Substitutions in an antibody Fv against a superoxide dismutase

The target was superoxide dismutase from Pseudomonadota, possibly a single domain of it.

Target sequence: MRILCLDIPAPGASLEKYAPHLNAEALHAWGLYKSGFIRDIYFRQDRPGVAIFLECDSVDEAMSVMAEFPLAKAGLLSFECIPLGSFINWENLFAAEFKNKE

Starting Fv, numbered sequentially along each chain: VH: EVQLVESGGGLVKPGGSLRLSCAASGYNFRAYSIHWVRQAPGKGLEWIGYILPYSDATHYNEKFKTRFTISVDKAKNSAYLQMNSLRAEDTAVYYCTRKDAKTQELLYWGQGTLVTVSS VL: DIQMTQSPSSLSASVGDRVTITCRASEDILKRFAWYQQKPGKVPKLLIYDASKLQTGVPSRFSGTGSGTDYTLTISSLQPEDVATYFCQQRLGNPITFGQGTKLEIK

This is the structural model for those sequences.
Amino acid sequence: MRILCLDIPAPGASLEKYAPHLNAEALHAWGLYKSGFIRDIYFRQDRPGVAIFLECDSVDEAMSVMAEFPLAKAGLLSFECIPLGSFINWENLFAAEFKNKE
Amino acid sequence: EVQLVESGGGLVKPGGSLRLSCAASGYNFRAYSIHWVRQAPGKGLEWIGYILPYSDATHYNEKFKTRFTISVDKAKNSAYLQMNSLRAEDTAVYYCTRKDAKTQELLYWGQGTLVTVSS
Amino acid sequence: DIQMTQSPSSLSASVGDRVTITCRASEDILKRFAWYQQKPGKVPKLLIYDASKLQTGVPSRFSGTGSGTDYTLTISSLQPEDVATYFCQQRLGNPITFGQGTKLEIK
Repeated sequence: MRILCLDIPAPGASLEKYAPHLNAEALHAWGLYKSGFIRDIYFRQDRPGVAIFLECDSVDEAMSVMAEFPLAKAGLLSFECIPLGSFINWENLFAAEFKNKE
Repeated sequence: EVQLVESGGGLVKPGGSLRLSCAASGYNFRAYSIHWVRQAPGKGLEWIGYILPYSDATHYNEKFKTRFTISVDKAKNSAYLQMNSLRAEDTAVYYCTRKDAKTQELLYWGQGTLVTVSS
Repeated sequence: DIQMTQSPSSLSASVGDRVTITCRASEDILKRFAWYQQKPGKVPKLLIYDASKLQTGVPSRFSGTGSGTDYTLTISSLQPEDVATYFCQQRLGNPITFGQGTKLEIK
């Protein structure tokens, strides 16, 4: 299943507290990318943070694996994991009723 | 239930090598890191490092990184600690352990396996 | 490395006594702090997480307080089964580090 994960910085977290973990964080993400768990990862442009697209078996698995990141283990952030499905409304383009409109 | 069982400890001469095993059961093995922690007789606890089976990503205490290697076999739900160039100060009980998702603390511990490094 | 220093190294107390064990971190660890109990011949057991939260199944006579660099474990009324070595631990830094331990005995 496809899952969108967004970081949630913990109270009291700061860039200074992140700094000792950033190399380990990048290597950890690279391992998950190579394994196929992470499909895409992006820096957000609206605020400091990441948007991560996963492919795995369940939301519970996603939450467990994301909790293993160095920054999450240090309690400096957590992740919100949002399960995604197909946009089923595309099916409406093939319904007979829709074909007769306009 | 989560279960961790260490094996492979024993007597080894200085300069020797030993591989410890940690058999895991009762949870989604690939989704949680396995940590190794040791305790010298009558002493405190010392964190060695961990591996995440999903990615094979490893993270080490720098003190051990040159002599100790952590690995996994996902087909056997097992983690390993390869220890090389062993010294007398490596004499300890070695534990594998896993964190609890709720607390983010090491909650699940194996029984430990004793490694004795002696001439 | 973040150093964790426990005090005292050992103590003896009577059943029913209030017992206090302290742990100091070498820098602010933002309450990313746990207490473990290890009874003789047994594996470590989590008592307190996030400095003050009681782990499930741990008796209410155990409590934790602290912030910043200074943390305290309290046993409000010591029981015979509390004979153990107690360890503090921080998880903010890399590596994870433990205190040297406090051995608690009944006199």

All structures and binding effects here are computed estimates that would need confirming by experiment.

The first step was L:L30K in CDR-L1 (H: and L: mark the binder's heavy and light chains, and unprefixed residues are the target's). The leucine had packed against K17. With this substitution, the complex was predicted to form far less readily than with the starting design, which stayed the template. No reliable pose emerged. Placing a lysine beside K17 may have traded nonpolar contact for charge repulsion.

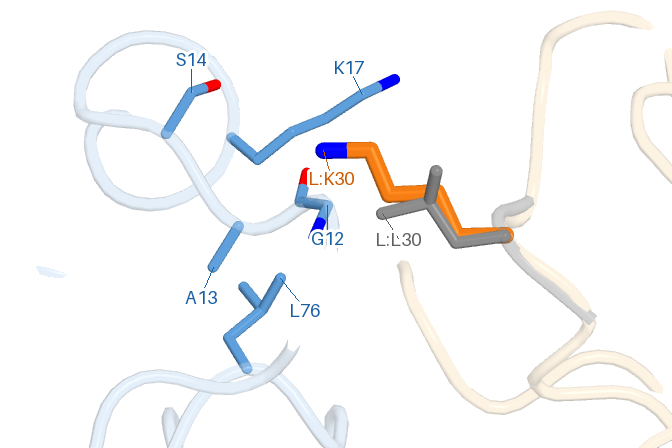
L:L30K on the template's pose near target K17 and L76, with the old side chain gray, the new one orange and target residues blue. Each close-up shows one of several predicted models, with close polar atoms joined by dashes; the description keeps to bonds found in a majority of the models.

The second step combined H:H59M, L:R32W and L:R91A. H:H59, in CDR-H2, had touched A24 and hydrogen-bonded to H28, while the arginines, in CDR-L1 and CDR-L3, had bonded to the backbone of G75 and K73 respectively. Predicted association was strongly disfavored relative to the template. The pose shifted, with methionine against K73, tryptophan against G75 and alanine only grazing K73. H:R30 also lost its salt bridges to D57 and E61. Losing so many polar contacts probably hurt, but no single substitution could be blamed.

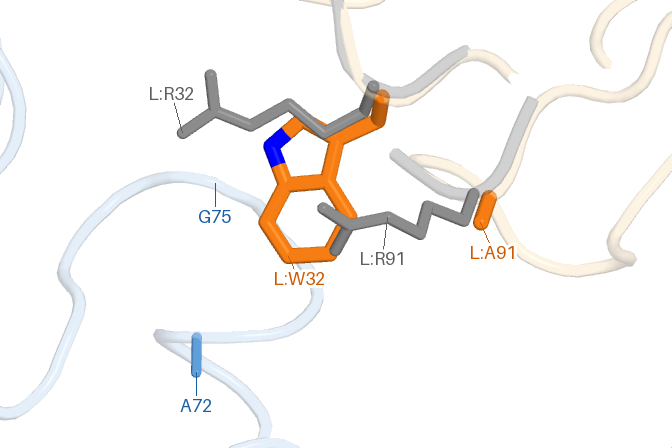
L:R32W and L:R91A near target A72 and G75, with the old binder laid onto the new pose.

Next came H:A31P in CDR-H1, where the alanine had lightly brushed E61, S64, V65 and E68. Following this substitution, predicted binding was greatly reduced. The Fv adopted a different pose, with proline against M63 and A67. Proline restricts the backbone and lacks an amide hydrogen, so it may have distorted the loop.

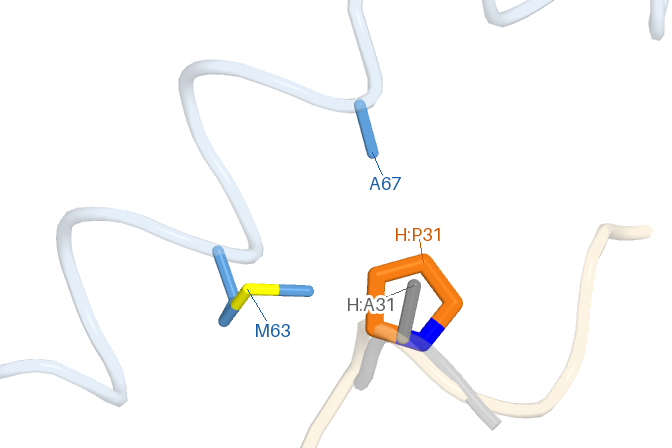
H:A31P near target M63 and A67, with the old binder laid onto the new pose.

The fourth step, H:Y32S, replaced a CDR-H1 tyrosine that had both packed against S64 and hydrogen-bonded to it. The complex was expected to form much less readily, and no dependable pose was found. Serine keeps a hydroxyl but probably could not match the ring's reach or surface.

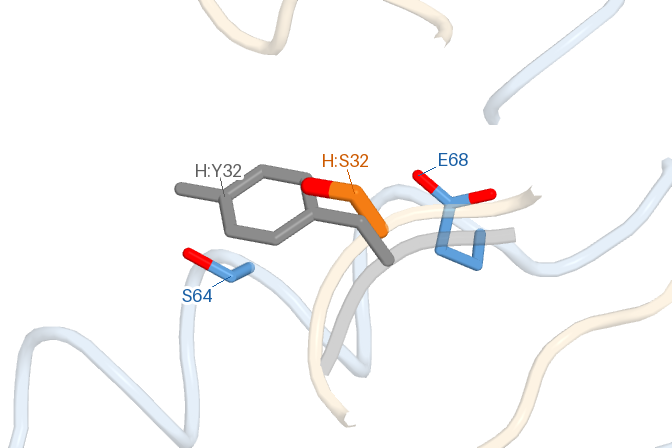
H:Y32S on the template's pose near target S64 and E68.

In the fifth step, L:D28S changed a CDR-L1 aspartate joined to K17 by a backbone hydrogen bond. For this variant, computed association was heavily disfavored. Its pose was uncertain. A backbone bond need not depend on the side chain, so the contact alone did not explain the result, though a negative charge near K17 may have been useful.

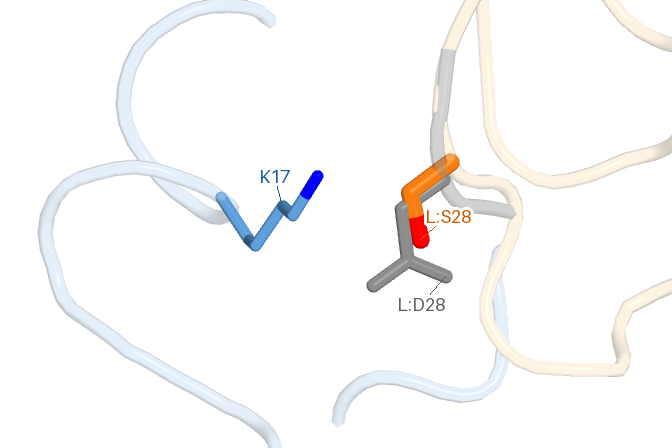
L:D28S on the template's pose near target K17.

The sixth step was L:L92W in CDR-L3. The leucine had rested on L76 and made a backbone hydrogen bond to H21. Modelled binding fell sharply. The Fv could not be placed with confidence, perhaps because the rigid indole was too bulky for the space leucine had filled.

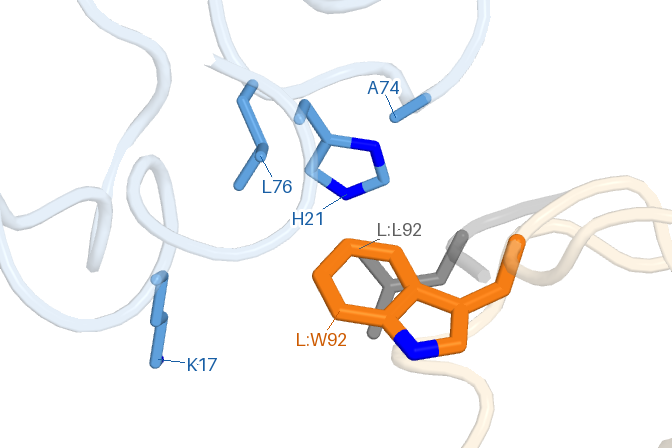
L:L92W near target K17, H21, A74 and L76.

The seventh step brought together H:A31E, H:S55R and L:L30Y. The alanine had skimmed the helix bearing E61 and E68, the CDR-H2 serine had lain against G31 and L32, and the leucine against K17. The complex was predicted to form far less readily, with no trustworthy pose. Glutamate near two target acids could have been repelled, and arginine could have been crowded, but their effects and the tyrosine's were inseparable.

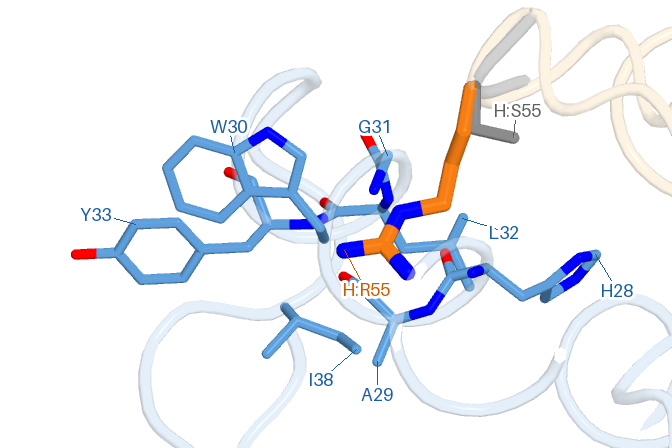
H:S55R on the template's pose near target H28, G31 and L32.

The eighth step combined H:T58S, L:L30K and L:N94D. The CDR-H2 threonine had made no lasting contact, the leucine had packed against K17, and the CDR-L3 asparagine had grazed H21. Predicted association was favored over the template, and this variant became the new template. None of the new side chains touched the target consistently, but the pose shifted. H:R30 gave up its salt bridges to bond with the S35 backbone and lie against F37. H:N28 packed against E61, and H:Y32 lost its bond to S64. Since L:L30K alone had fared badly, its effect apparently depended on its companions, and the local contacts did not explain the gain.

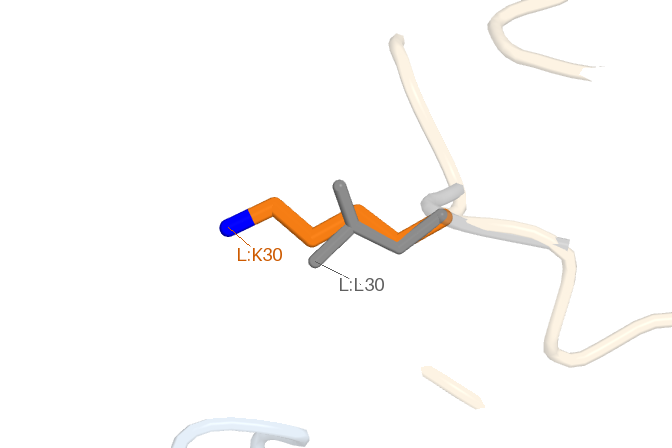
L:L30K with the old binder laid onto the new pose and no target residue close enough to draw.

The ninth step, H:R30K, altered the CDR-H1 arginine that now held the S35 backbone and F37. Predicted binding was greatly reduced. The lysine found no stable partner, and H:A31 and H:Y54 lost some packing, although H:Y50 and H:L52 gained contacts. Charge alone seemed insufficient: arginine's flat guanidinium can donate hydrogen bonds while lying against a ring.

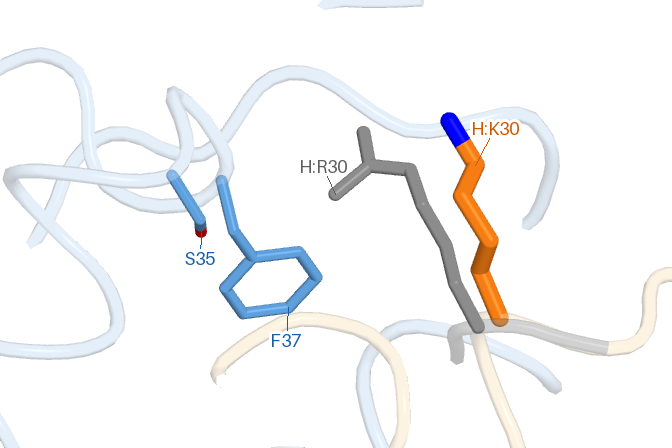
H:R30K near target S35 and F37.

The tenth step joined H:A31L with H:K99L and H:A101T in CDR-H3. H:A31 had packed against F37 and E61, with a backbone bond to S64. H:K99 had formed a salt bridge with E68 while sitting near the like-charged K73, and H:A101 had nestled against D60, M63 and S64. The complex was expected to form much less readily. In a shifted pose, H:L31 kept only E61, H:L99 touched K73 and H:T101 lay against A67, while H:R30 returned to D57 and E61. The lost E68 salt bridge, the enlargement of two snug alanines, or both may have been responsible.

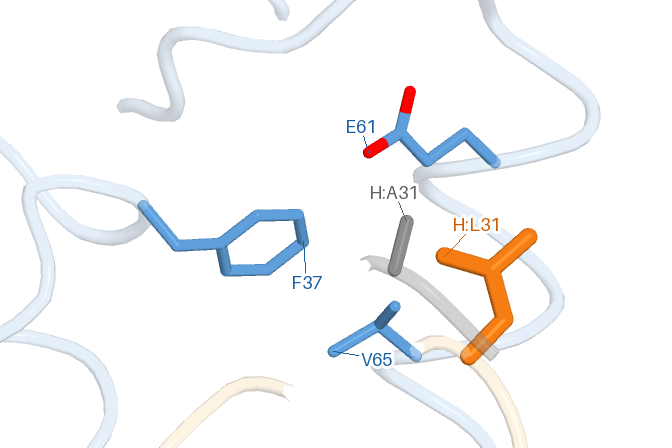
H:A31L near target F37, E61 and V65.

The eleventh step was L:R32M, at a CDR-L1 arginine that in this template hydrogen-bonded to the A72 backbone. Computed association was favored, and the substitution was carried into the template. Methionine packed against G75. Glycine leaves its backbone exposed, and a flexible nonpolar side chain could plausibly cover it without the cost of burying a charge.

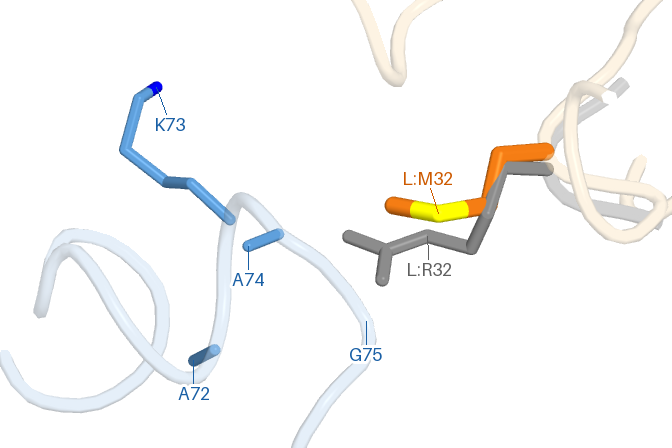
L:R32M near target A72, K73, A74 and G75.

In the twelfth step, H:Y50L replaced a CDR-H2 tyrosine that had only fleeting contact with E68 and K73. Modelled binding dropped steeply. Leucine touched the same pair just as lightly. H:L52 and H:S55 gained packing, but H:R30 lost S35 and F37, and H:A31 lost F37. The tyrosine may therefore have mattered indirectly, by supporting the arrangement of the loops.

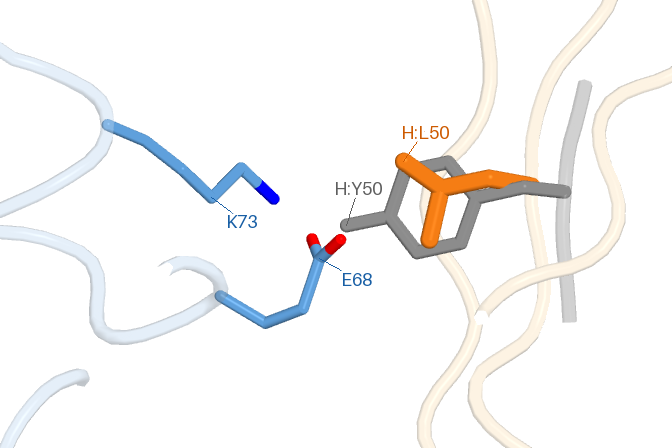
H:Y50L near target E68 and K73.

The thirteenth step combined H:Y32F, H:Y54H and H:S55I. H:Y32 had bonded to D60 and packed against E61 and S64. H:Y54, in CDR-H2, had covered H28, L32, F37 and V65, and H:S55 had grazed G31. The complex was predicted to form less readily, though the setback was milder than the earlier ones. Phenylalanine kept the packing but lost the D60 bond. Histidine retained L32 and F37 and gained a backbone bond to S35, while isoleucine packed against G31 and L32. H:K102 gained a salt bridge to D60, and H:A101 lost S64. The new contacts apparently did not repay what was lost.

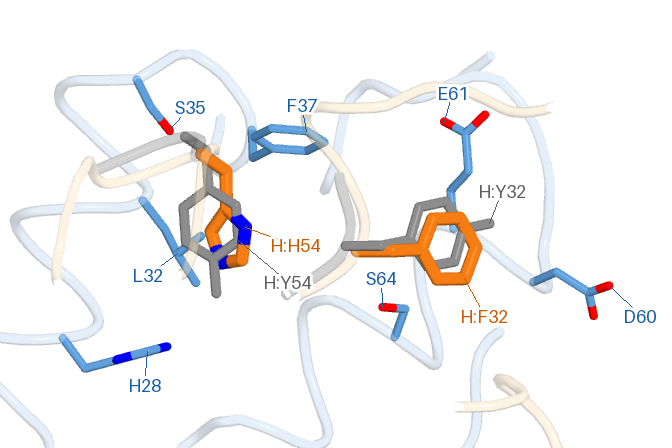
H:Y54H and H:Y32F near target H28, L32, S35, F37, D60, E61 and S64.

The fourteenth step made H:L52V, H:Y54F and H:K99R. The CDR-H2 leucine had leaned on E68, the tyrosine had covered the patch around F37, and the lysine had paired with E68. Predicted association was strongly disfavored, and no convincing pose remained. Each substitution was chemically conservative, but two altered the partners of E68 at once, which may have spoiled the fit. The cause was not isolated.

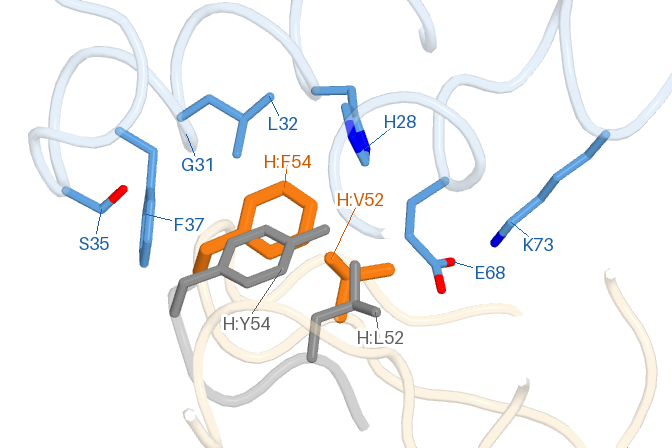
H:Y54F and H:L52V near target H28, L32, F37, E68 and K73.

The fifteenth step, L:K30L, L:M32R and L:D94N, restored the starting light chain. In the template, L:K30 had bonded to the A74 backbone, L:M32 had covered G75, and L:D94 had lacked a regular partner. Predicted binding was greatly reduced. Leucine returned to K17, arginine bonded to the A74 and G75 backbone, and asparagine brushed H21. The pose shifted, and H:R30 left S35 and F37 for its old salt bridges. Because H:T58S was still present, it seemed unable to sustain the newer pose alone, suggesting that the light chain influenced how the heavy chain sat.

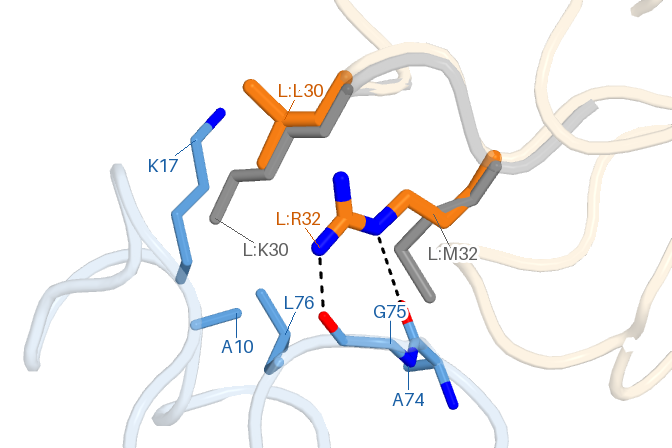
L:M32R and L:K30L near target K17, A74, G75 and L76, with the old binder laid onto the new pose.

The sixteenth step was H:R30F, again at the arginine that bonded to the S35 backbone and lay against F37. The complex was expected to form far less readily, and no reliable pose was obtained. Phenylalanine offers a flat surface but no hydrogen-bond donor in its side chain. Together with the lysine result, this suggested that the site needed both arginine's shape and its polarity.

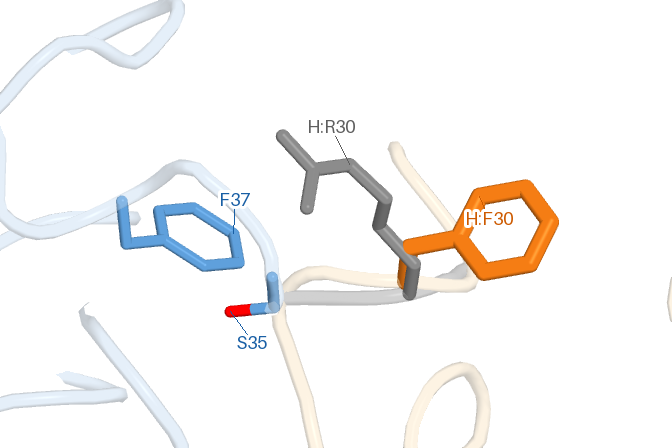
H:R30F on the template's pose near target S35 and F37.

The best design overall was the template from the eleventh step, carrying H:T58S, L:L30K, L:R32M and L:N94D. It was predicted to bind better than the starting Fv, with a confidently modelled interface.

Final sequence: VH: EVQLVESGGGLVKPGGSLRLSCAASGYNFRAYSIHWVRQAPGKGLEWIGYILPYSDASHYNEKFKTRFTISVDKAKNSAYLQMNSLRAEDTAVYYCTRKDAKTQELLYWGQGTLVTVSS VL: DIQMTQSPSSLSASVGDRVTITCRASEDIKKMFAWYQQKPGKVPKLLIYDASKLQTGVPSRFSGTGSGTDYTLTISSLQPEDVATYFCQQRLGDPITFGQGTKLEIK

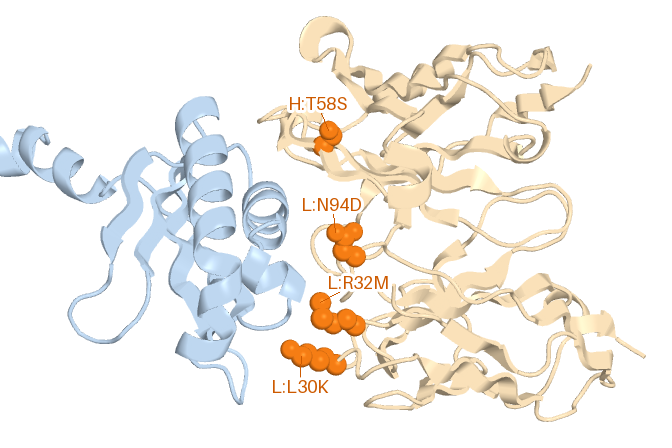
The whole final complex, with the target pale blue, the binder pale orange and side chains that differ from the start as orange spheres.

Against this target, the predictions favor a heavy chain spread over F37 and the helix from D60 to E68. Arginine at H:30 serves S35 and F37, H:N28 bonds to E61, and tyrosine at H:32 provides a ring for E61 and S64 and a hydroxyl for D60. Tyrosine at H:54 covers the largely nonpolar patch of H28, L32, F37 and V65. Alanines at H:31 and H:101 fit close to the helix, H:L52 and H:K99 meet E68, and H:Q104 rests on A67. The preferences at H:52, H:54, H:99 and H:101 are less certain, since those positions changed only in combinations.

On the light chain, the predictions favor contact with A74 and G75: methionine at L:32, leucine at L:92, and lysine at L:30 when accompanied by H:T58S and L:N94D. They argue against proline at H:31, lysine or phenylalanine at H:30 and leucine at H:50, and, in the starting pose, against serine at H:32 or L:28 and tryptophan at L:92. They also favor judging the pose as a whole, since the preferred design gave up two salt bridges and appeared to rely on residues that scarcely touched the target.